# Nanobody variants against a Bacteroidota carboxypeptidase regulatory-like domain-containing protein

Target sequence: MMNKYAVIFLVTLLPLFSCKKIEGEGGRSTIVGKVFMSDKSGNNQGEYFIPDYDVFIIYGEENDIYDEDMKTNFDGSFEFKNLREGTYTIYSYSEVSTNPSGLEPVFKTVTIGKKETVDIGTIEVSK

Starting nanobody, numbered sequentially along the chain: QVQLQESGGGLVQPGGSLRLSCAASGTTRPLRFMGWYRQAPGKERELVASIFGNDLILYAESVEGRFTISRDNVKNTLYLQMNSLKPEDTAMYYCRDFKYESWGQGTQVTVSS

In silico complex, binder last:
């Protein structure tokens, strides 16, 4: 019994010496929002909530590489479920010219608690 | 909070090369969403090159094949290697961090005979 607890104690000490990201899947929180397109390109200008559009999420503040992505639903909405509490960055890309050579990310950063659904509003992208 | 400082501009003849640097301070994390802009007198500021995350590198058509963007994550420094320079490349060049919305003060590049 005492030897088993000593082993457990040693294992738990090892994680304490590393920076550990707590954000990610495994919780009960949800982030929702929409992507709004302001299309000023060419002759087909318009403004609308854009379906089938890439949305990226970064877990925590230590990395700038996205952890998951999804496409918006038919109404422009997106949903990242089953998240632990912490800080998240959500982004989508604008196009910066009529030529497809340039993209510009649009970021929203949010801090969420446990067991909540947070609506971050609208990510406004342009073309 | 994040501060950017460009260097490496100057006067160069057509066909020459310059390497611009952008040093970041005010953060211990690598900046992964960065780009170079330029603005010539009387023109709008334009995106010249960008590097997003580890592998999304984009160039304006006017510089593709001549300019190379790169990043040193240890030094937290962004670079722009500019080769085969043309008079049309004359502009003030700015470094931008997209996540924290920071800009540098700019460095002048002048390509003239």
């Amino acid at each position: 019994m005492m030897n088993k607890y000593a082993v457990i104690f040693l294992v738990t000490l090892l994680p304490l010496f590393s920076c550990k990201k707590i954000e990610g899947e495994g919780g009960r929180s949800t982030i929702v929002g929409k992507v709004f397109m302001s299309d000023k390109s060419g002759n087909n200008q318009g403004e609308y909530f854009i379906p089938d559009y890439d949305v990226f999420i970064i877990y925590g503040e230590e990395n700038d590489i996205y952890d998951e992505d999804m496409k918006t639903n038919f109404d422009g909405s997106f949903e990242f479920k089953n998240l632990r509490e912490g800080t998240y960055t959500i982004y989508s890309y604008s196009e910066v010219s009529t030529n497809p050579s340039g993209l510009e990310p649009v970021f929203k950063t949010v801090t969420i608690g446990k067991k909540e659904t947070v609506d971050i509003g609208t990510i406004e992208v342009s073309k | 909070q994040v501060q950017l400082q460009e260097s490496g501009g100057g006067l160069v003849q057509p066909g020459g090369s310059l390497r611009l640097s952008c040093a970041a301070s005010g953060t211990t994390r690598p900046l992964r969403f960065m780009g170079w802009y330029r603005q010539a007198p009387g023109k709008e500021r334009e995106l010249v090159a960008s590097i997003f995350g580890n592998d999304l590198i984009l160039y304006a058509e006017s510089v593709e094949g001549r300019f190379t963007i790169s990043r040193d994550n240890v030094k937290n420094t962004l670079y722009l290697q500019m080769n085969s320079l043309k008079p049309e490349d004359t502009a003030m060049y700015y470094c931008r961090d997209f996540k924290y919305e920071s800009w540098g003060q700019g460095t002048q590049v002048t390509v003239s005979s």

All structures and binding outcomes here come from computation, not from measurement.

## 1. Y59Q+R96H

In the starting template, Y59 in CDR2 grazes target S101, while R96 in CDR3 forms a salt bridge with target E104. Predicted affinity is lower for this mutant. Q59 only brushes target P100, and H96 finds no steady partner. Histidine is shorter and mostly uncharged, so the lost bridge is a plausible cause.

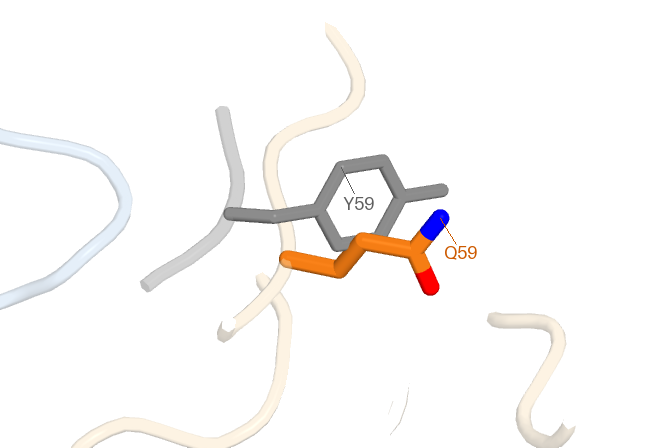
Y59Q, with the old side chain gray and the new one orange; target residues, blue in these close-ups, are too distant to appear here. Each close-up shows one of several predicted models, with close polar atoms joined by dashes; a bond that most other predictions lack is treated as absent in the text.

## 2. R29Y+F33H

Both positions are in CDR1: R29 rests against target E62, and F33 against target Y91, P105 and F107. The pair is predicted to be severely damaging. No reliable binding pose emerges. Polar histidine may suit that hydrophobic patch poorly, though the two effects cannot be separated.

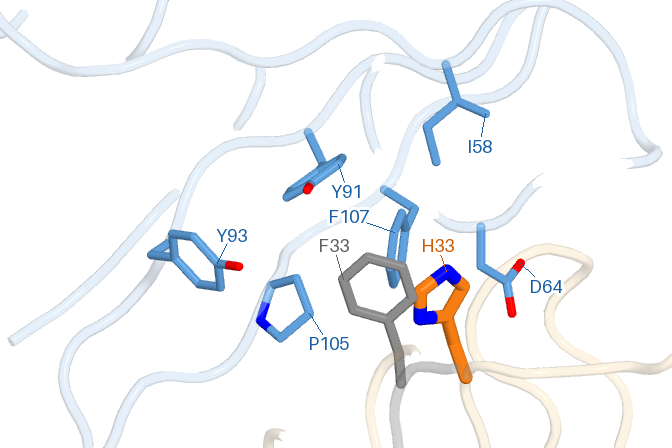
F33H beside target Y91, P105 and F107.

## 3. F52A+Y59G

F52 in CDR2 lies across target Y93, L103, E104 and P105, whereas Y59 just reaches target S101. These changes are predicted to destabilize the complex. A52 merely skims target D64. A backbone hydrogen bond from G59 to target S101 and another from binder Y37 to target E104 appear, but probably cannot repay the loss of the ring.

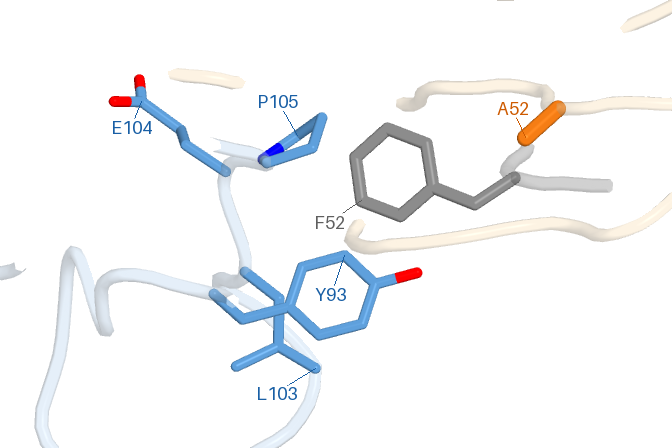
F52A with target Y93, L103, E104 and P105.

## 4. F33R+Y59Q

F33 covers the target's Y91/P105/F107 patch, and Y59 sits at the fringe by target S101. Predicted affinity is far lower, and the nanobody has no convincing placement. Putting a charge against nonpolar surface is the likeliest problem.

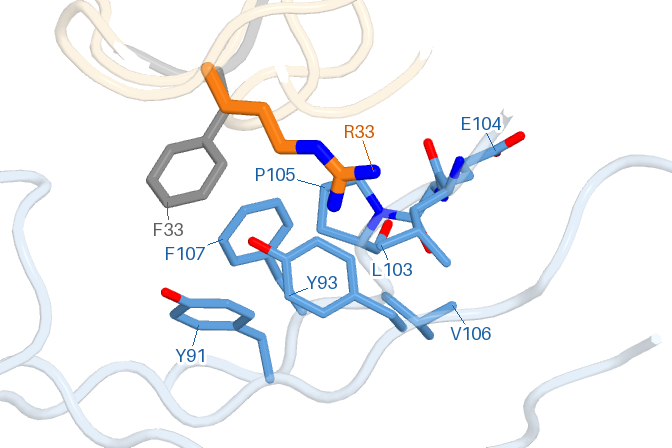
F33R, overlaid on the template's pose, near target Y91, P105 and F107.

## 5. F33I+L56W

Here the F33 ring on target Y91, P105 and F107 is replaced along with L56, a CDR2 residue touching target Y93. The mutant is predicted to destabilize the complex greatly. Its pose is uncertain. Both replacements are hydrophobic, so shape may matter: isoleucine lacks a flat face, and tryptophan needs more room.

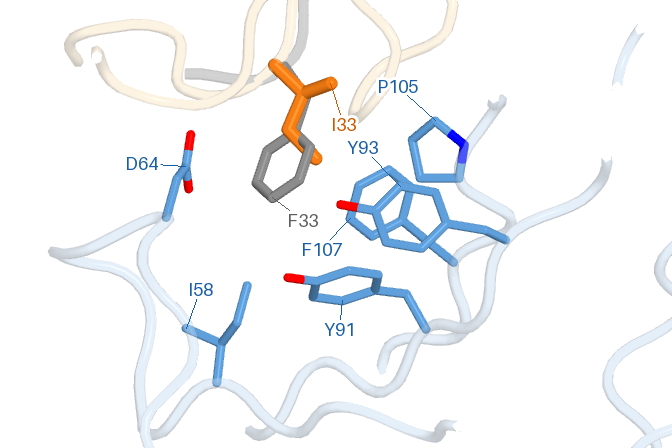
F33I, overlaid on the template's pose, among target I58, Y91, P105 and F107.

## 6. R29Q+L56N

R29 leans on target E62, and L56 on target Y93. Predicted affinity falls. Q29 still reaches E62, but N56 makes no lasting contact. Binder F33 also loses target Y91, and binder F52 loses target Y93 and L103, suggesting that looser aromatic packing is responsible.

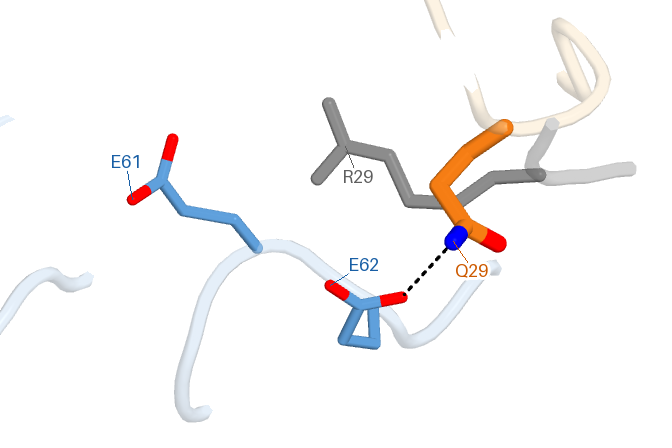
R29Q next to target E61 and E62.

## 7. F33M+Y59H

The template's F33 meets target Y91, P105 and F107, while Y59 hardly touches target S101. This combination is predicted to be very damaging. The model gives no trustworthy pose; flexible methionine may be a poor substitute for a rigid ring.

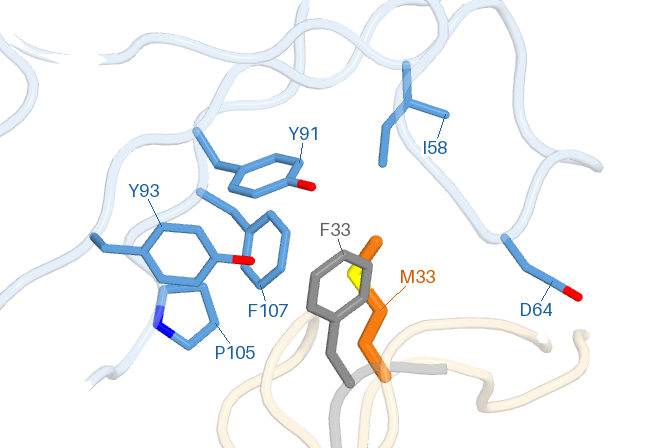
F33M facing target Y91, Y93, P105 and F107.

## 8. F33Y+R96N

These changes alter both the F33 contact with target Y91, P105 and F107 and the R96 bridge to target E104. Predicted affinity drops sharply, with no dependable pose. Tyrosine keeps the ring but adds a hydroxyl, and asparagine removes the charge. Either could be costly.

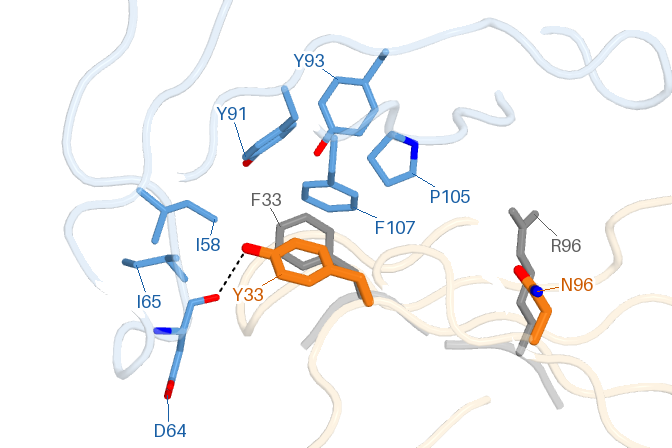
F33Y+R96N, with target residues including Y91, P105 and F107.

## 9. Y59N+F98I

Y59 lightly touches target S101, and F98 in CDR3 packs against target E104 and P105. The pair is predicted to be tolerated, with affinity about unchanged, and the template stays. I98 keeps only P105, while N59 gains a backbone hydrogen bond with S101. Gain and loss may cancel, or neither may matter much.

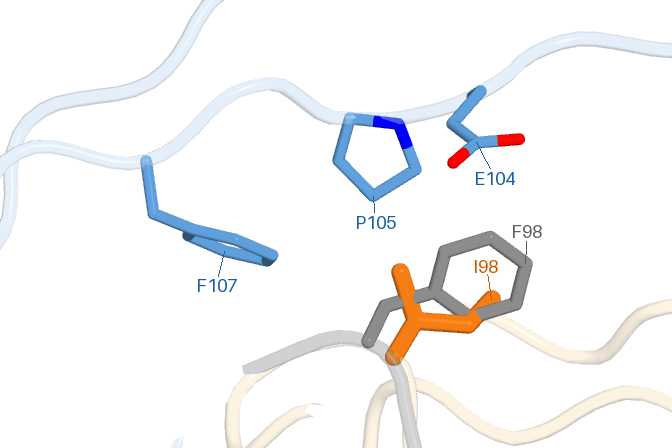
F98I beside target E104, P105 and F107.

## 10. F52S

This single change removes the ring spanning target Y93, L103, E104 and P105. It is predicted to destabilize the complex severely, and no credible pose remains. The loss belongs to position 52 alone, presumably because small, polar serine cannot cover that surface.

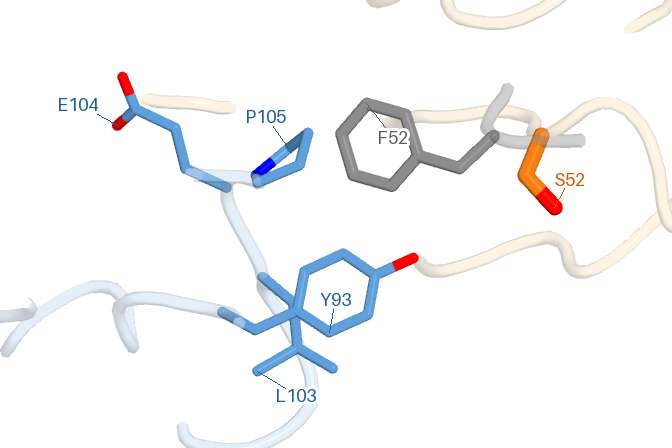
F52S opposite target Y93, L103, E104 and P105.

## 11. F98K

F98 sits against target E104 and P105. With lysine there, predicted affinity is lower. K98 keeps both contacts and even forms a salt bridge with E104, while binder F52 loses target L103. The contacts give no clear explanation, though stripping water from a charge can cost more than a bridge returns.

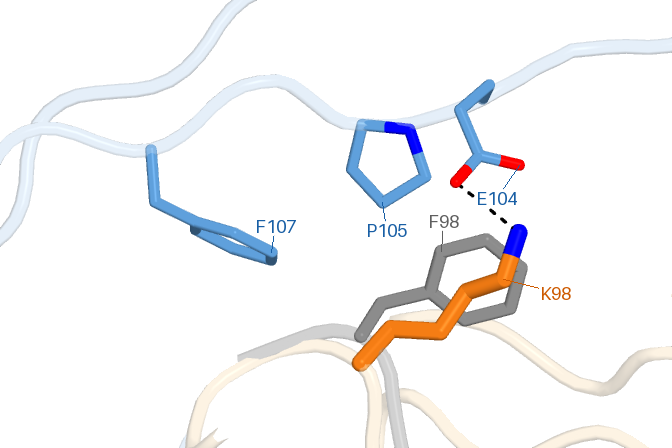
F98K near target E104, P105 and F107.

## 12. Y100R

Y100 in CDR3 has no steady contact with the target. Arginine here is predicted to be highly advantageous, and the mutant becomes the template. R100 forms a salt bridge with target D64 and a hydrogen bond to the backbone of target E62. Binder R29 and K99 also gain hydrogen bonds, to target N63 and the E61 backbone respectively. A long, positive side chain appears well matched to this acidic loop.

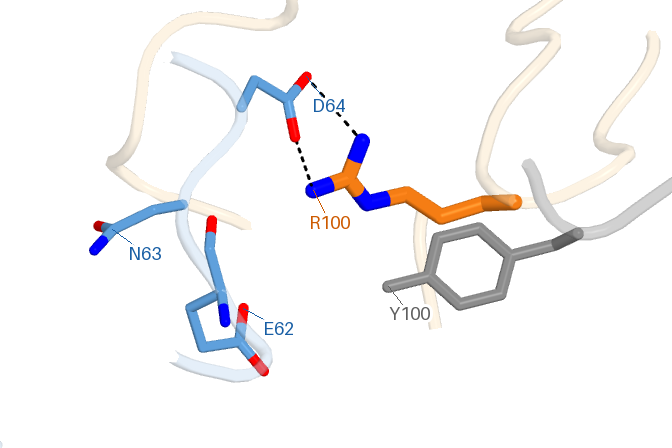
Y100R alongside target E62, N63 and D64.

## 13. R29I+R100K

R29 now touches target E62 and hydrogen-bonds to N63, while R100 engages the target's D64 and E62 backbone. Predicted affinity is lower than the template's. I29 retains only the E62 packing, and K100 has no stable partner. Charge alone seems insufficient at 100, where arginine offers more reach and more hydrogen-bond donors, though I29 may contribute to the loss.

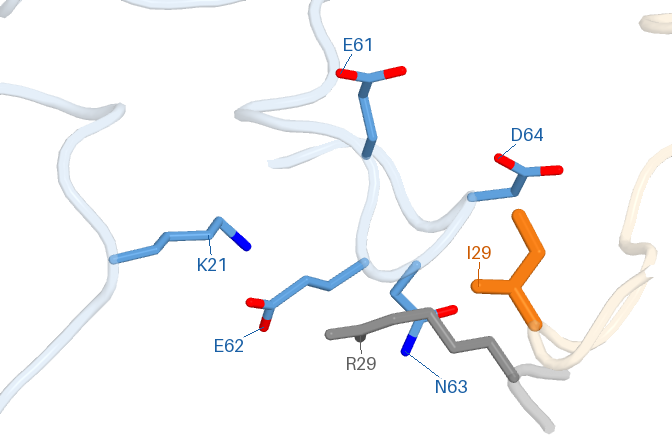
R29I by target E61, E62, N63 and D64.

## 14. R29Y+R32F

In CDR1, R29 contacts target E62 and N63; R32 packs on target D64 and I65 and makes a backbone hydrogen bond with D64. The changes are predicted to stabilize the complex, and both pass into the template. Y29 keeps E62 but loses the N63 bond, and F32 preserves the old contacts. With no new partners, the gain is hard to assign; rings may simply fit this loop more snugly. Y29's acceptance also points toward F33H as the trouble in mutant 2.

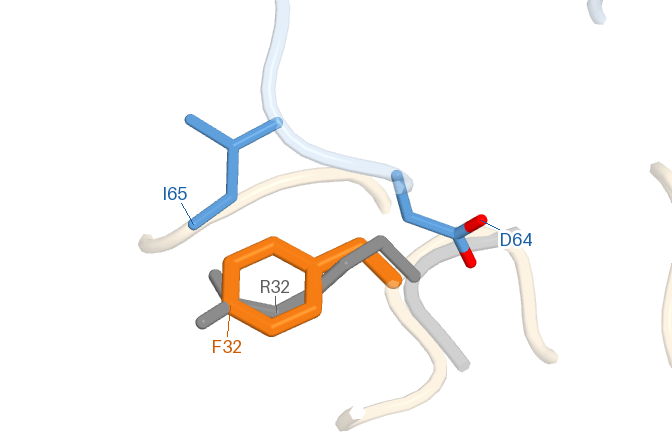
R32F against target D64 and I65.

## 15. F32K+F52I

F32 rests on target D64 and I65, and F52 on target Y93, L103, E104 and P105. Predicted affinity is much lower. K32 maintains the contacts at its position, but I52 holds only Y93, and binder F33 slips off target P105. As with alanine and serine, the missing ring at 52 is the likely cause.

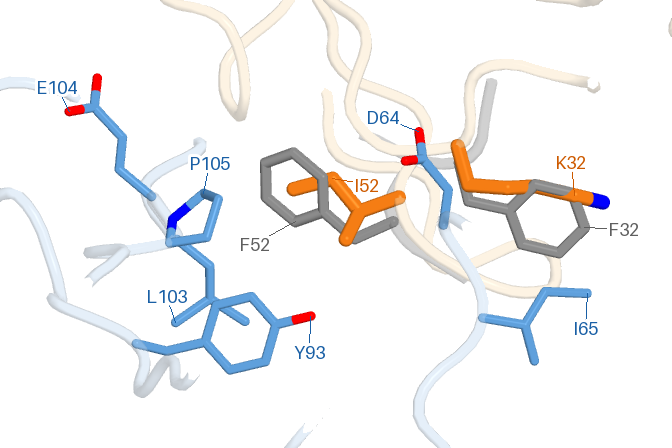
F32K+F52I with target D64, I65, Y93 and P105.

## 16. F33I+L56I

In this template F33 reaches target I58, D64, Y91, P105 and F107, and L56 touches target Y93. The mutant is predicted to be strongly damaging. I33 retains just D64 and F107, and I56 scarcely meets Y93. Branched isoleucine apparently cannot fill the space that phenylalanine occupies.

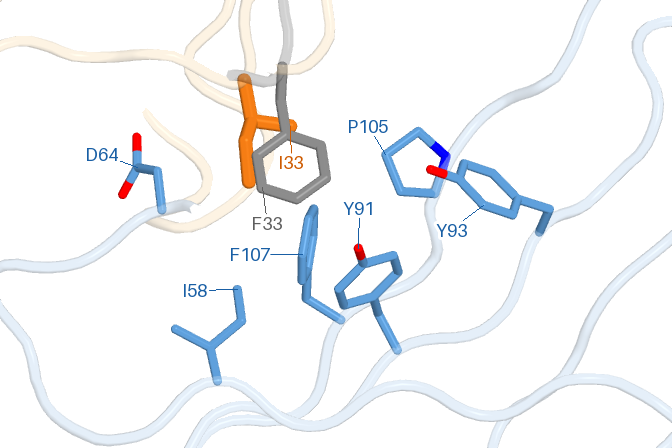
F33I amid target I58, D64, Y91, P105 and F107.

## 17. F32T+F52E

The rings replaced are F32, on target D64 and I65, and F52, on the target surface from Y93 to P105. Their replacement is predicted to destabilize the complex heavily. No pose is well supported. Both sites lose hydrophobic bulk, and glutamate at 52 could also repel target E104.

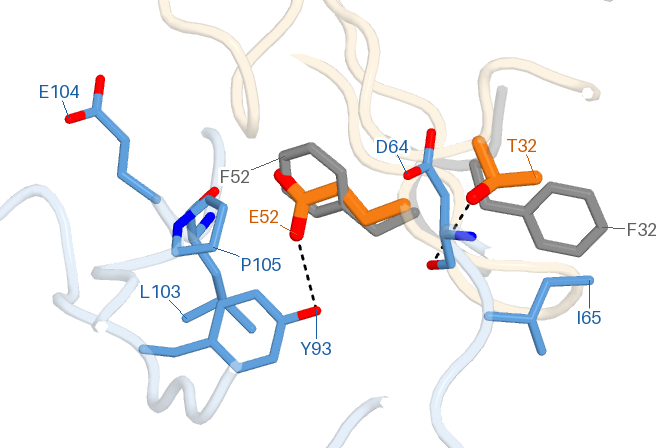
F32T+F52E near target D64, I65, Y93 and E104.

## 18. G53L+L58N

Within CDR2, G53 makes no steady contact, and L58 packs against target G102 and L103. Predicted affinity is higher, and both changes are kept. L53 reaches target Y66, while N58 shifts to target S101 and G102; binder L56 lets go of target Y93. Added hydrophobic packing and a polar residue beside an exposed loop could each help, but neither is tested alone.

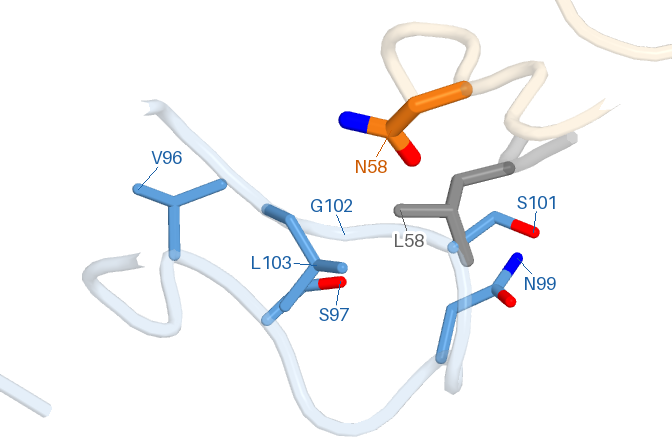
L58N beside target S101, G102 and L103.

## What the predictions favor

The best design carries R29Y+R32F+G53L+L58N+Y100R, with a confidently modelled interface and predicted affinity far above the starting nanobody's.

Final sequence: QVQLQESGGGLVQPGGSLRLSCAASGTTYPLFFMGWYRQAPGKERELVASIFLNDLINYAESVEGRFTISRDNVKNTLYLQMNSLKPEDTAMYYCRDFKRESWGQGTQVTVSS

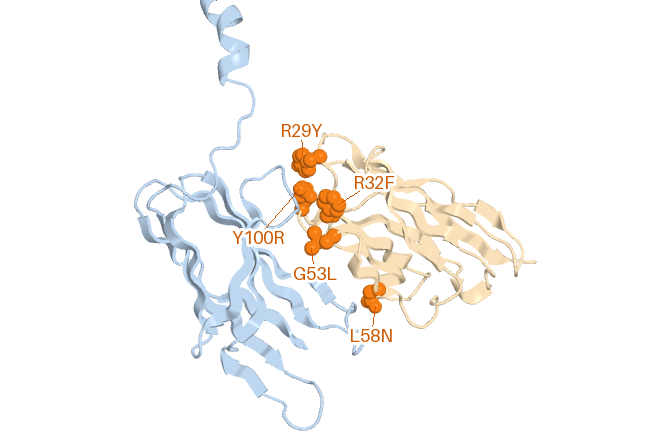
The final complex, with the target pale blue, the nanobody pale orange and the changed side chains as orange spheres.

The predictions favor phenylalanine at binder positions 33 and 52, covering the target's strand surface around Y91, Y93, P105 and F107. Every mutant replacing either ring fares worse, although only F52S isolates the effect. Binder R96 pairs with target E104, and position 98 beside it appears to prefer a hydrophobic residue.

At the target's acidic E61–D64 loop, the models favor binder K99 and especially R100, both bridging to D64, with aromatic residues at 29 and 32. Binder L53 against target Y66 and N58 by target S101 are favored as a pair.

The changes to avoid are replacing the rings at 33 and 52, removing arginine from 96 or 100, and putting lysine at 98. Despite the target's acidity, positive charge is predicted to help only at particular positions.